A nanobody against an Actinomyces NTP pyrophosphohydrolase

The site on this Actinomyces NTP pyrophosphohydrolase posed a problem of mixed chemistry. Its strands presented aromatic and aliphatic side chains alongside polar and charged ones, so a binder had to cover nonpolar surface without depriving polar groups of partners.

Target sequence: HFALAVWALPDGMTHMDEVPESSPAQATYIQCGGSTKAMSVEIRVTHEDDSYEHYAVAREPVTDPAAWTTITWDNGGPEPFSLRPHPEEVFTGEQAAPVFRAYIEDGALPPAELLRRLDV

Starting nanobody: QVQLVESGGGLVQAGGSLRLSCAASGIDISFFHMAWYRQDPGKQRALVARIGLRNYTKYDDSVKGRFTISRDNAKNTVHLQMNSLKPEDTAVYYCNALLSFGGTEYWGQGTQVTVSS

Predicted starting complex, target first:
């Protein structure tokens, strides 16, 4: 499949099988989808009270909120999926790697100015 | 072509049980948040239950403890077990699939649940 997802592990756990199904950690993750030349990155954070935020990640602050582009990917179905990010929200694989590395190593999110709330 | 087909609705007396099923085709539900919504006449659809990629569930307060959502990725199906039904649960219930990335959304055609007093 063309999408990659990584779940944050709670402190003291080494595998998602250790995480209770009721834990918000089961719904807290980073994903990307697209191609190595053009992909989007999204982060979902779920809190202990079941509230959540879901973000599109940008490489730099969005300057024109009316400007959109299209990314497609295929996850095994008969038709590809598509999404409409802002141009600043399109990454190459090389550009996305540091965002994933920070998330995996530190649980770190990008600065708030690089996050756009999605209603998902 | 993507389809979500609901079944299992019907007429039941208060206190009874129903099990709704949603069979998906044209998508692999393992990449989708799956949900059941209800719609009352003249109102917008309201979330009843949602189940995420790793089985994290969220329920509307009015159904907690009575309804259970579950998914079977191997069979590409989602279920809603509805116990201790009340007349207030009467509604059309819709299966919903929301892609975990990018927000693509699909809806079923709905199944009627009627709970008589």
């Amino acid at each position: 499949h063309f999408a990659l997802a990584v779940w944050a592990l709670p402190d003291g756990m080494t595998h998602m099988d250790e995480v209770p199904e009721s834990s918000p950690a089961q719904a807290t993750y980073i994903q990307c989808g697209g191609s190595t030349k053009a992909m989007s990155v999204e982060i979902r954070v779920t809190h202990e009270d079941d509230s959540y935020e879901h973000y599109a990640v940008a490489r730099e602050p969005v300057t024109d909120p009316a400007a959109w582009t299209t990314i497609t990917w295929d996850n095994g179905g008969p038709e590809p999926f598509s999404l409409r990010p802002h141009p600043e929200e399109v990454f190459t694989g090389e550009q996305a790697a540091p965002v994933f590395r920070a998330y995996i190593e530190d649980g770190a999110l990008p600065p708030a100015e690089l996050l756009r709330r999605l209603d998902v | 072509q993507v389809q979500l087909v609901e079944s299992g609705g019907g007429l039941v007396q208060a206190g009874g049980s129903l099990r709704l099923s949603c069979a998906a085709s044209g998508i692999d539900i393992s990449f989708f948040h799956m949900a059941w919504y209800r719609q009352d006449p003249g109102k917008q659809r309201a979330l009843v239950a949602r189940i995420g990629l790793r089985n994290y569930t969220k329920y509307d307060d009015s159904v907690k403890g009575r309804f259970t959502i579950s998914r079977d990725n191997a069979k590409n199906t989602v279920h809603l077990q509805m116990n201790s039904l009340k007349p207030e649960d009467t509604a059309v219930y819709y299966c919903n699939a929301l892609l975990s990335f990018g927000g693509t959304e699909y809806w079923g055609q709905g199944t009627q649940v009627t709970v008589s007093s």

All structures here were modelled, and all binding outcomes were predicted from them rather than measured. Numbering is sequential along each chain and follows no antibody scheme.

Initially, the nanobody's CDR3 lay against the target's strands, CDR1 reached target Phe81 and Tyr29, and CDR2 covered the region around target Gln26. All mutations were in the nanobody, and each variant was built on and compared with the best design so far, called the template.

1. Phe32Trp/Leu99Ala/Gly102Leu altered CDR1 and CDR3. Phe32 had rested on target Phe81, Leu99 on target Trp73 and Phe81, and the Gly102 backbone had hydrogen-bonded to target Glu42. Predicted affinity fell, and the starting design remained the template. No reliable pose emerged, leaving both crowding and lost packing as possible causes.

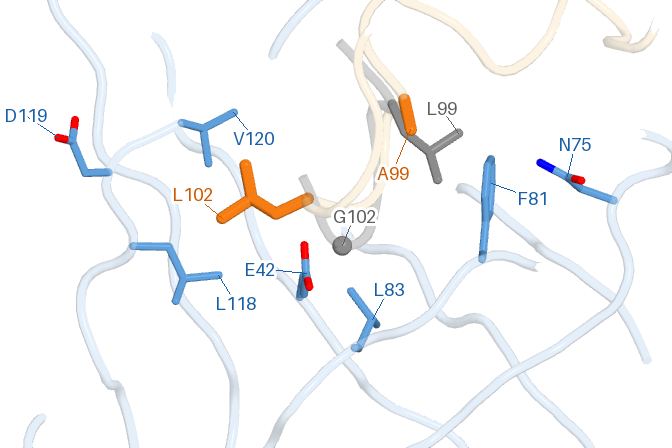
Gly102Leu and Leu99Ala near target Glu42, Phe81 and Leu83, with old side chains gray, new ones orange and target residues blue. The close-ups each come from a single predicted structure, whose polar contacts are dashed; some don't hold up in repeat predictions, and the text doesn't count them.

2. Leu98Met replaced a CDR3 residue lying against target Val120. The variant was a better predicted binder and became the template. Met98 met the same valine, so the contacts did not explain the gain, although an unbranched chain may have fitted more comfortably.

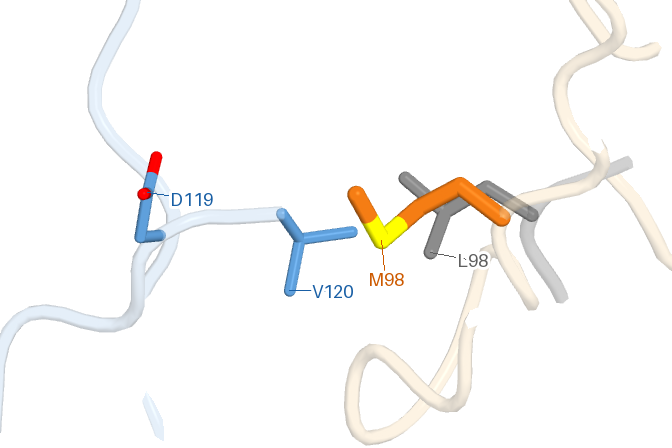
Leu98Met beside target Asp119 and Val120.

3. Gly26Asp/Leu99Asn changed a CDR1 glycine that grazed target Pro78 and the leucine against target Trp73 and Phe81. The pair was predicted to be severely damaging. The complex could not be modelled reliably. A polar amide plausibly suited those aromatic rings poorly, though the aspartate may have contributed.

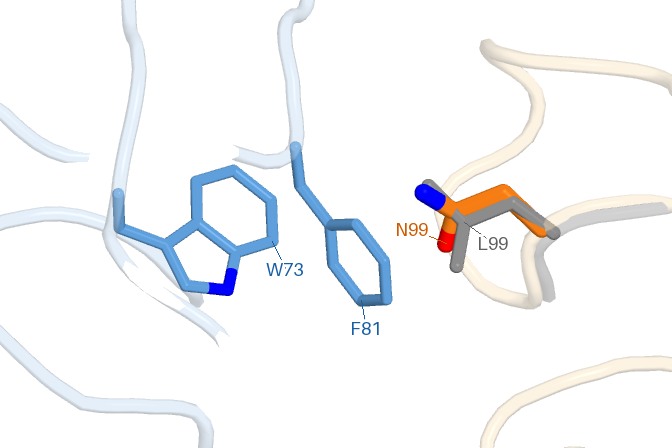
Leu99Asn beside target Trp73 and Phe81.

4. Gly103Ser added a small side chain where CDR3 brushed target Val120. By the model, this variant was less likely to bind. Its placement was uncertain, but the loop may have needed glycine's flexibility or small size.

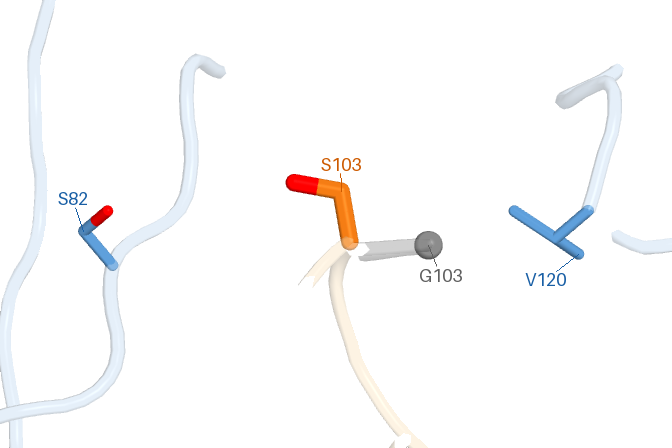
Gly103Ser near target Ser82 and Val120.

5. His33Trp/Arg50Val/Leu53Tyr spanned CDR1 and CDR2. His33 had hydrogen-bonded to target Tyr29 and touched target Arg44, Arg50 had sat near that same positive charge, and Leu53 had met target Trp7. Predicted affinity fell sharply, with no dependable pose. Crowding by the larger rings may have outweighed any relief of charge repulsion.

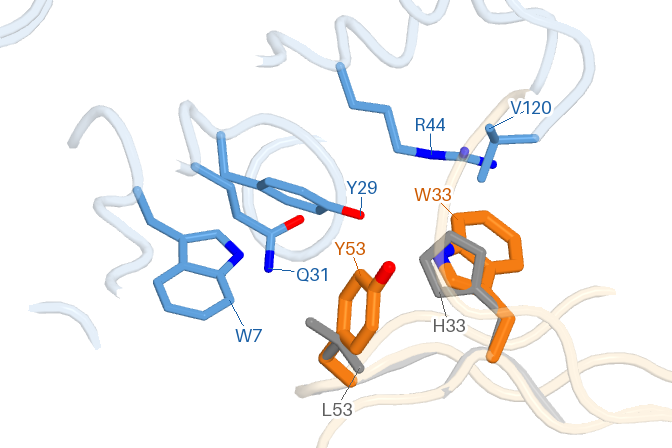
His33Trp and Leu53Tyr, overlaid on the template's pose, near target Trp7, Tyr29 and Arg44.

6. Phe32Arg put a charged chain in place of the CDR1 ring against target Phe81. The result was a much poorer predicted binder. Although its geometry was unresolved, this single mutation suggested that nonpolar contact mattered here.

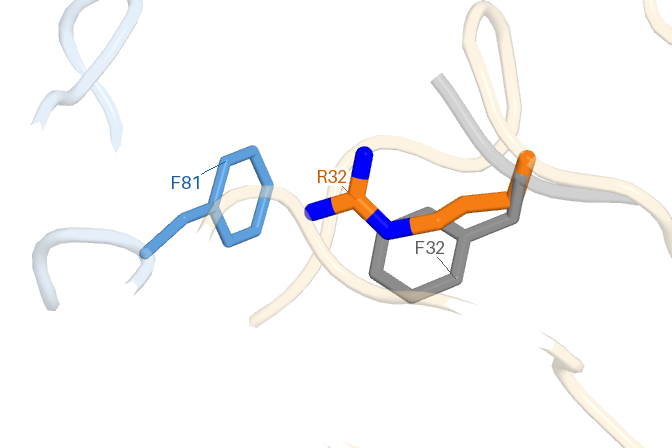
Phe32Arg, overlaid on the template's pose, beside target Phe81.

7. Phe31Gly/Gly102Glu removed a CDR1 ring touching target Trp73, Asn75 and Phe81, and placed an acid where the backbone bonded to target Glu42. Binding became far less likely, by the model, and no convincing complex formed. Lost aromatic packing and repulsion between the acids were both plausible causes.

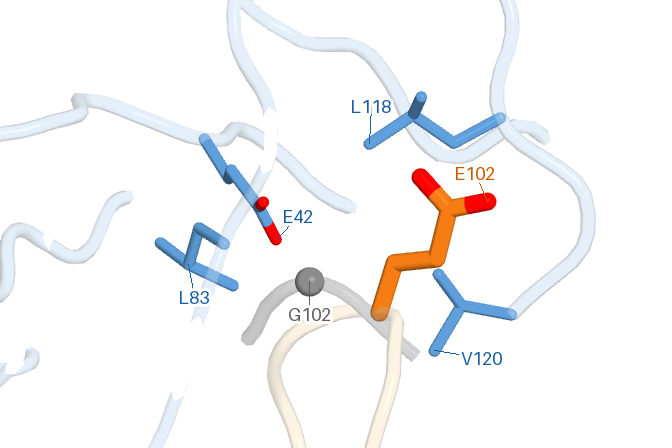
Gly102Glu near target Glu42, Leu83, Leu118 and Val120.

8. Gly102Asn changed only the glycine whose backbone bonded to target Glu42. Predicted affinity fell steeply. No trustworthy pose showed why, but a side chain here probably crowded the interface or distorted the backbone making that bond.

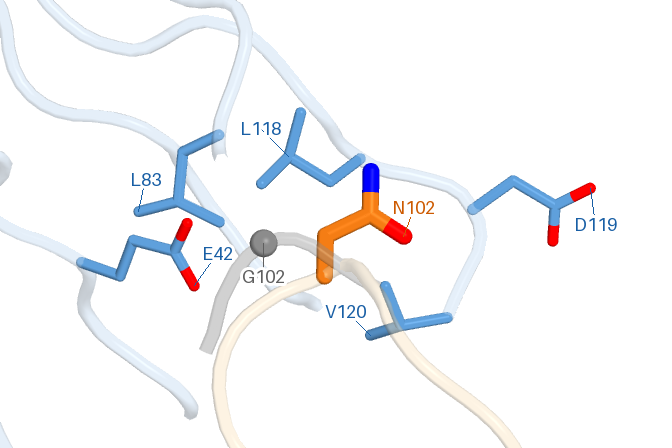
Gly102Asn near target Glu42, Leu83 and Leu118.

9. Phe32Glu/Phe101Trp/Gly102Asn altered the contacts with target Phe81 and Glu42 and enlarged CDR3's Phe101, which occupied a pocket lined by target Gln31, Cys32, Gly33, Ser40, Glu42, Trp73 and Leu83. The combination was predicted to be highly damaging and could not be placed reliably. Gly102Asn alone could have accounted for that, so little was learned about tryptophan.

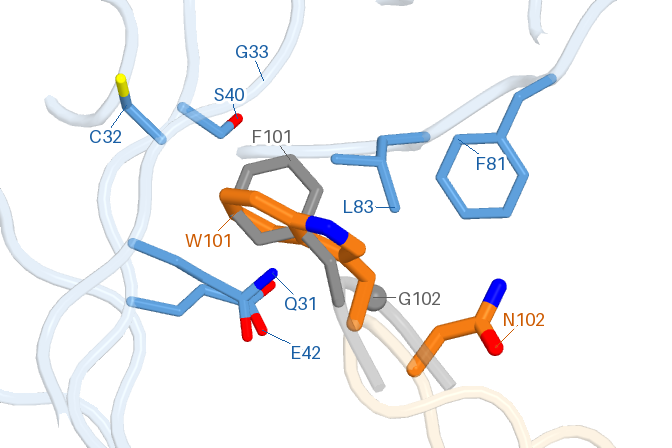
Phe101Trp and Gly102Asn among target Gln31, Ser40, Glu42 and Leu83.

10. Phe31Tyr added a hydroxyl to the ring touching target Trp73, Asn75 and Phe81. It was predicted to be tolerated, without a gain, and the template stayed unchanged. Tyr31 kept both aromatic partners, which perhaps sufficed, although the Asn75 contact lapsed, as did those of nanobody His33 and Leu53 with target Arg44 and Trp7.

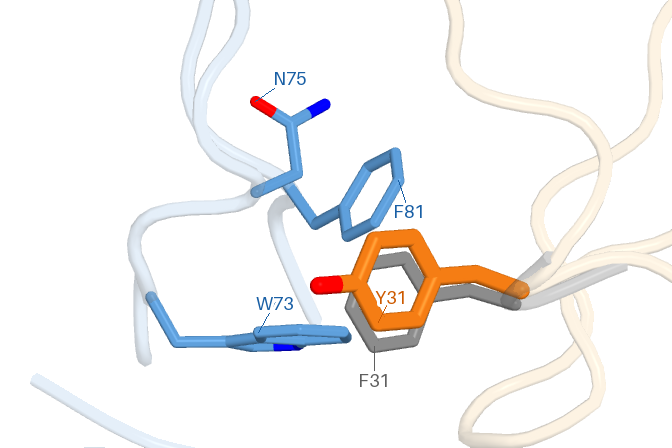
Phe31Tyr beside target Trp73, Asn75 and Phe81.

11. Ser100Gly/Phe101Ala trimmed the CDR3 serine that hydrogen-bonded to target Gln31 and the ring in the adjoining pocket. This was a far poorer predicted binder, with no settled pose. An emptied pocket, a missing hydrogen bond or a looser loop could each have contributed.

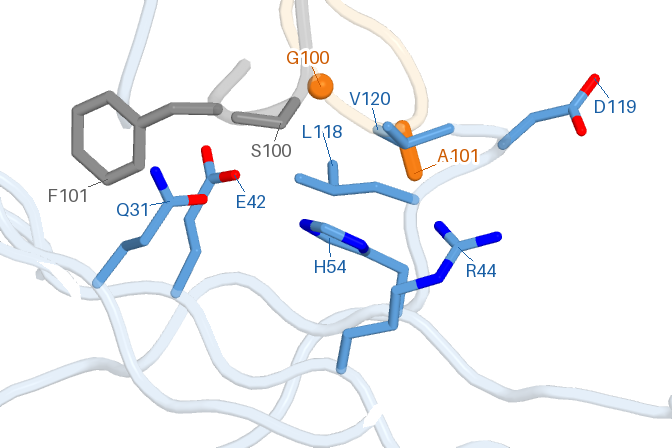
Ser100Gly and Phe101Ala, overlaid on the template's pose, near target Gln31, Glu42 and His54.

12. Leu99Phe/Phe101Met changed the leucine against target Trp73 and Phe81 together with the pocket residue. Predicted affinity rose greatly, and the variant became the template. Phe99 kept both partners and added target Leu83, while Met101 retained the pocket contacts except Trp73. Nanobody His33 and Tyr56 lost their packing against target Arg44 and Gln26. A ring at 99 may have suited the aromatic patch while flexible methionine filled the pocket, but neither mutation was tested alone.

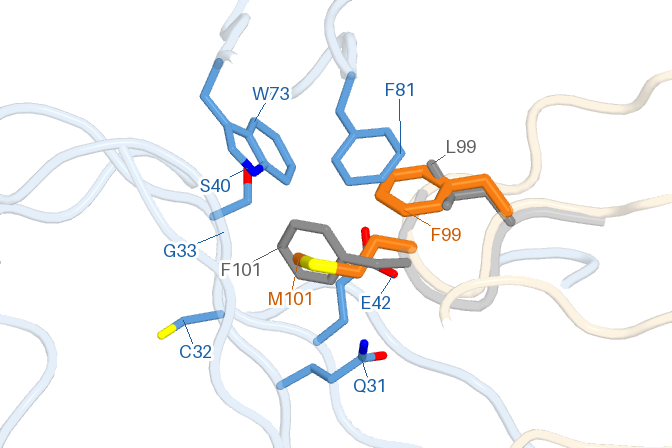
Leu99Phe and Phe101Met among target Gln31, Glu42, Trp73 and Phe81.

13. Phe31Met/Gly102Thr/Thr104Val replaced a ring on target Phe81, the glycine bonded to target Glu42 and a CDR3 threonine skimming target Ser82. The model made this variant much less likely to bind and left its position unclear. That fitted a need for glycine at 102, without clearing the other mutations.

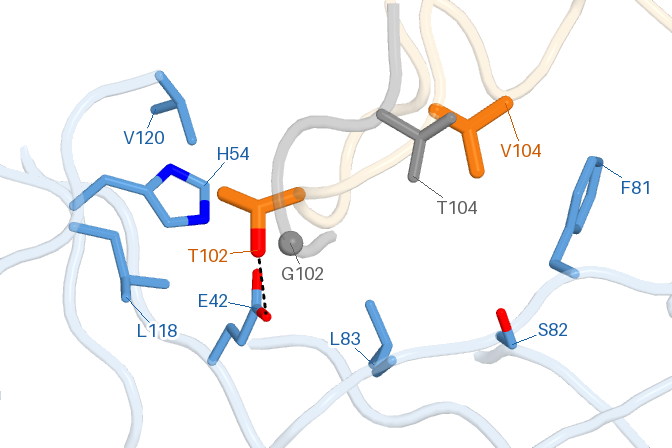
Gly102Thr and Thr104Val near target Glu42, Ser82 and Leu83.

14. Lys58Asn shortened a CDR2 residue in marginal contact with target Asp50. Predicted affinity held about level, and the template was kept. Asn58 hydrogen-bonded to that aspartate, and nanobody Tyr56 regained target Gln26. The new bond may merely have offset the loss of lysine's favorable charge.

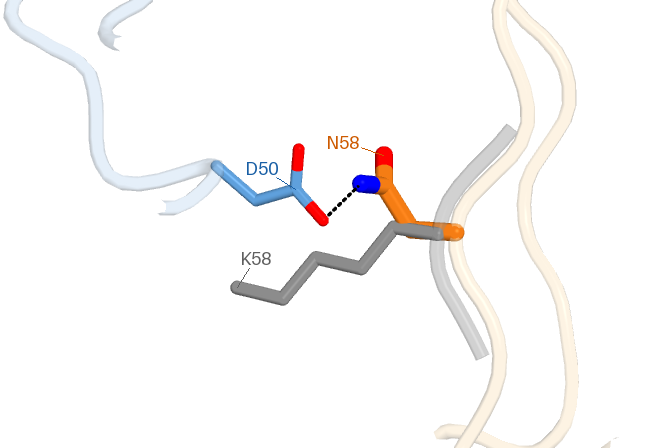
Lys58Asn beside target Asp50.

15. Asn55Gly/Met101Ile changed a CDR2 residue that just reached target Glu21 and the methionine in the pocket. The mutations were predicted to be very damaging, and no credible pose resulted. Branched isoleucine may have fitted the pocket badly, or the glycine may have loosened CDR2.

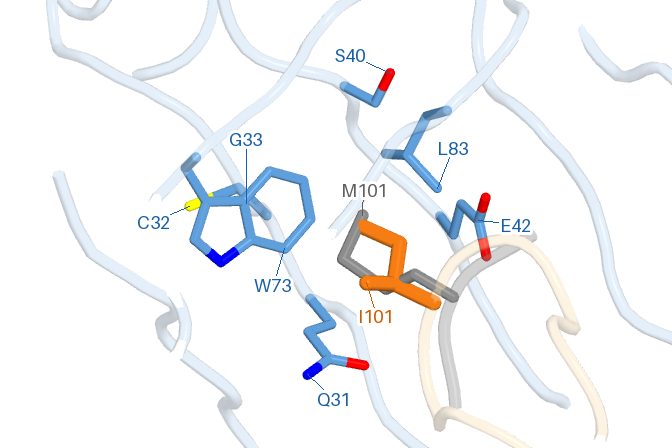
Met101Ile among target Gln31, Cys32, Gly33, Ser40 and Glu42.

16. Tyr56Phe/Ser100Val removed hydroxyls from CDR2 and CDR3. Tyr56 had lain across target Ser22, Ser23, Pro24, Ala27 and Thr46 and hydrogen-bonded to target Asp50; Ser100 had bonded to target Gln31 and, through its backbone, His54. The pair was predicted to be tolerated but brought no gain and was not retained. Those bonds vanished, Val100 made only glancing contacts, and nanobody Arg54 lost its packing against target Gln26. Phe56 covered target Pro24, Gln26, Ala27 and Thr46, suggesting that ring packing mattered more than the bonds.

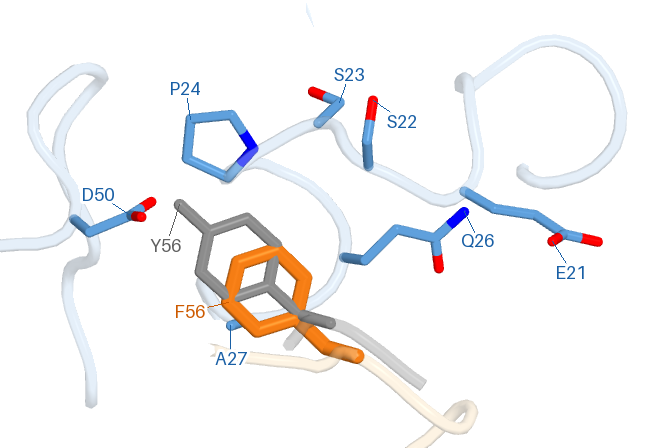
Tyr56Phe near target Pro24, Gln26, Ala27 and Asp50.

17. Phe31Tyr/Gly52Glu/Lys58Asn changed the ring on target Phe81, a CDR2 glycine with no consistent contact and the lysine near target Asp50. The set was predicted to be advantageous and became the template. Glu52 formed a salt bridge with target Arg44, Tyr31 stayed on Phe81, and Asn58 only brushed Asp50. Nanobody Tyr56 recovered target Gln26, while nanobody Leu53 left target Trp7. Since the other mutations had each been neutral earlier, the salt bridge was the likeliest explanation, though Gly52Glu was never tested alone.

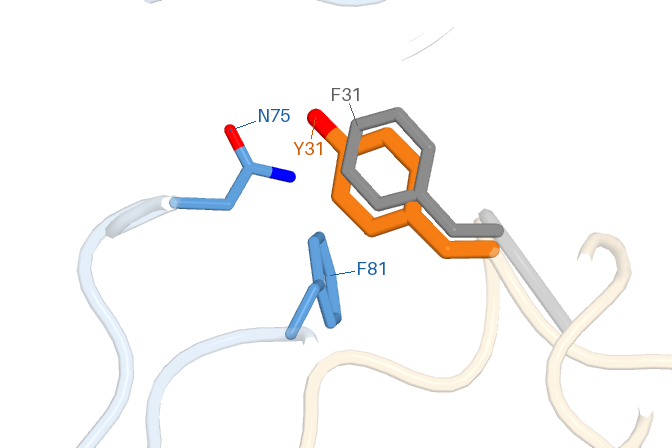
Phe31Tyr beside target Asn75 and Phe81.

18. Phe32Asn/Tyr56Phe/Ser100Asp replaced a ring on target Phe81 and the residues hydrogen-bonded to target Asp50 and Gln31. Predicted affinity fell heavily. Asn32 made no lasting contact, Phe56 kept most of its packing without the bond, Asp100 still bonded to Gln31, and nanobody Met101 gained target Trp73. Losing the ring at 32 was a likely cause, as with Phe32Arg, though an acid near target Glu42 may also have cost something.

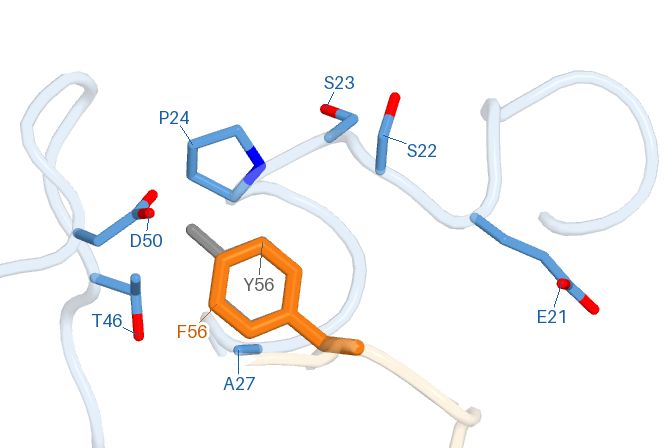
Tyr56Phe near target Ser22, Pro24, Thr46 and Asp50.

Variant 17 was the best design overall, a far better predicted binder than the start, with a confidently modelled interface. It carried Phe31Tyr/Gly52Glu/Lys58Asn/Leu98Met/Leu99Phe/Phe101Met.

Final nanobody: QVQLVESGGGLVQAGGSLRLSCAASGIDISYFHMAWYRQDPGKQRALVARIELRNYTNYDDSVKGRFTISRDNAKNTVHLQMNSLKPEDTAVYYCNAMFSMGGTEYWGQGTQVTVSS

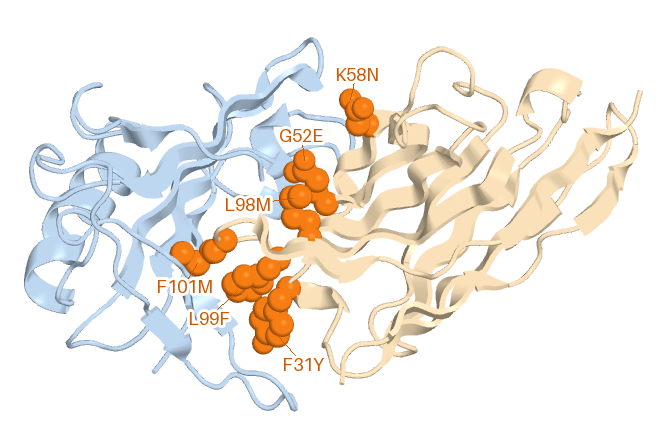
The final complex, with the target pale blue, the nanobody pale orange and side chains differing from the start as orange spheres.

The predictions favored nonpolar cover for target Trp73, Phe81 and Leu83, supplied by nanobody Phe32, Phe99 and either phenylalanine or tyrosine at 31. In CDR3 they favored Met101 in the pocket when paired with Phe99, Met98 against target Val120, and glycines at 102 and 103, with the backbone of 102 bonded to target Glu42. In CDR2, the preferred design placed an acid at 52 opposite target Arg44 and a ring at 56 over target Pro24. Nanobody Arg54 also contacted target Trp7, Met16 and Gln26, but was never varied.

The predictions left some freedom at nanobody position 58 and in the hydroxyls at 56 and 100. They argued most directly against replacing Gly102 or Gly103, or putting a charge at 32. Small or polar residues at 99, and alanine or isoleucine at 101, also looked unfavorable, although each was seen only alongside other mutations.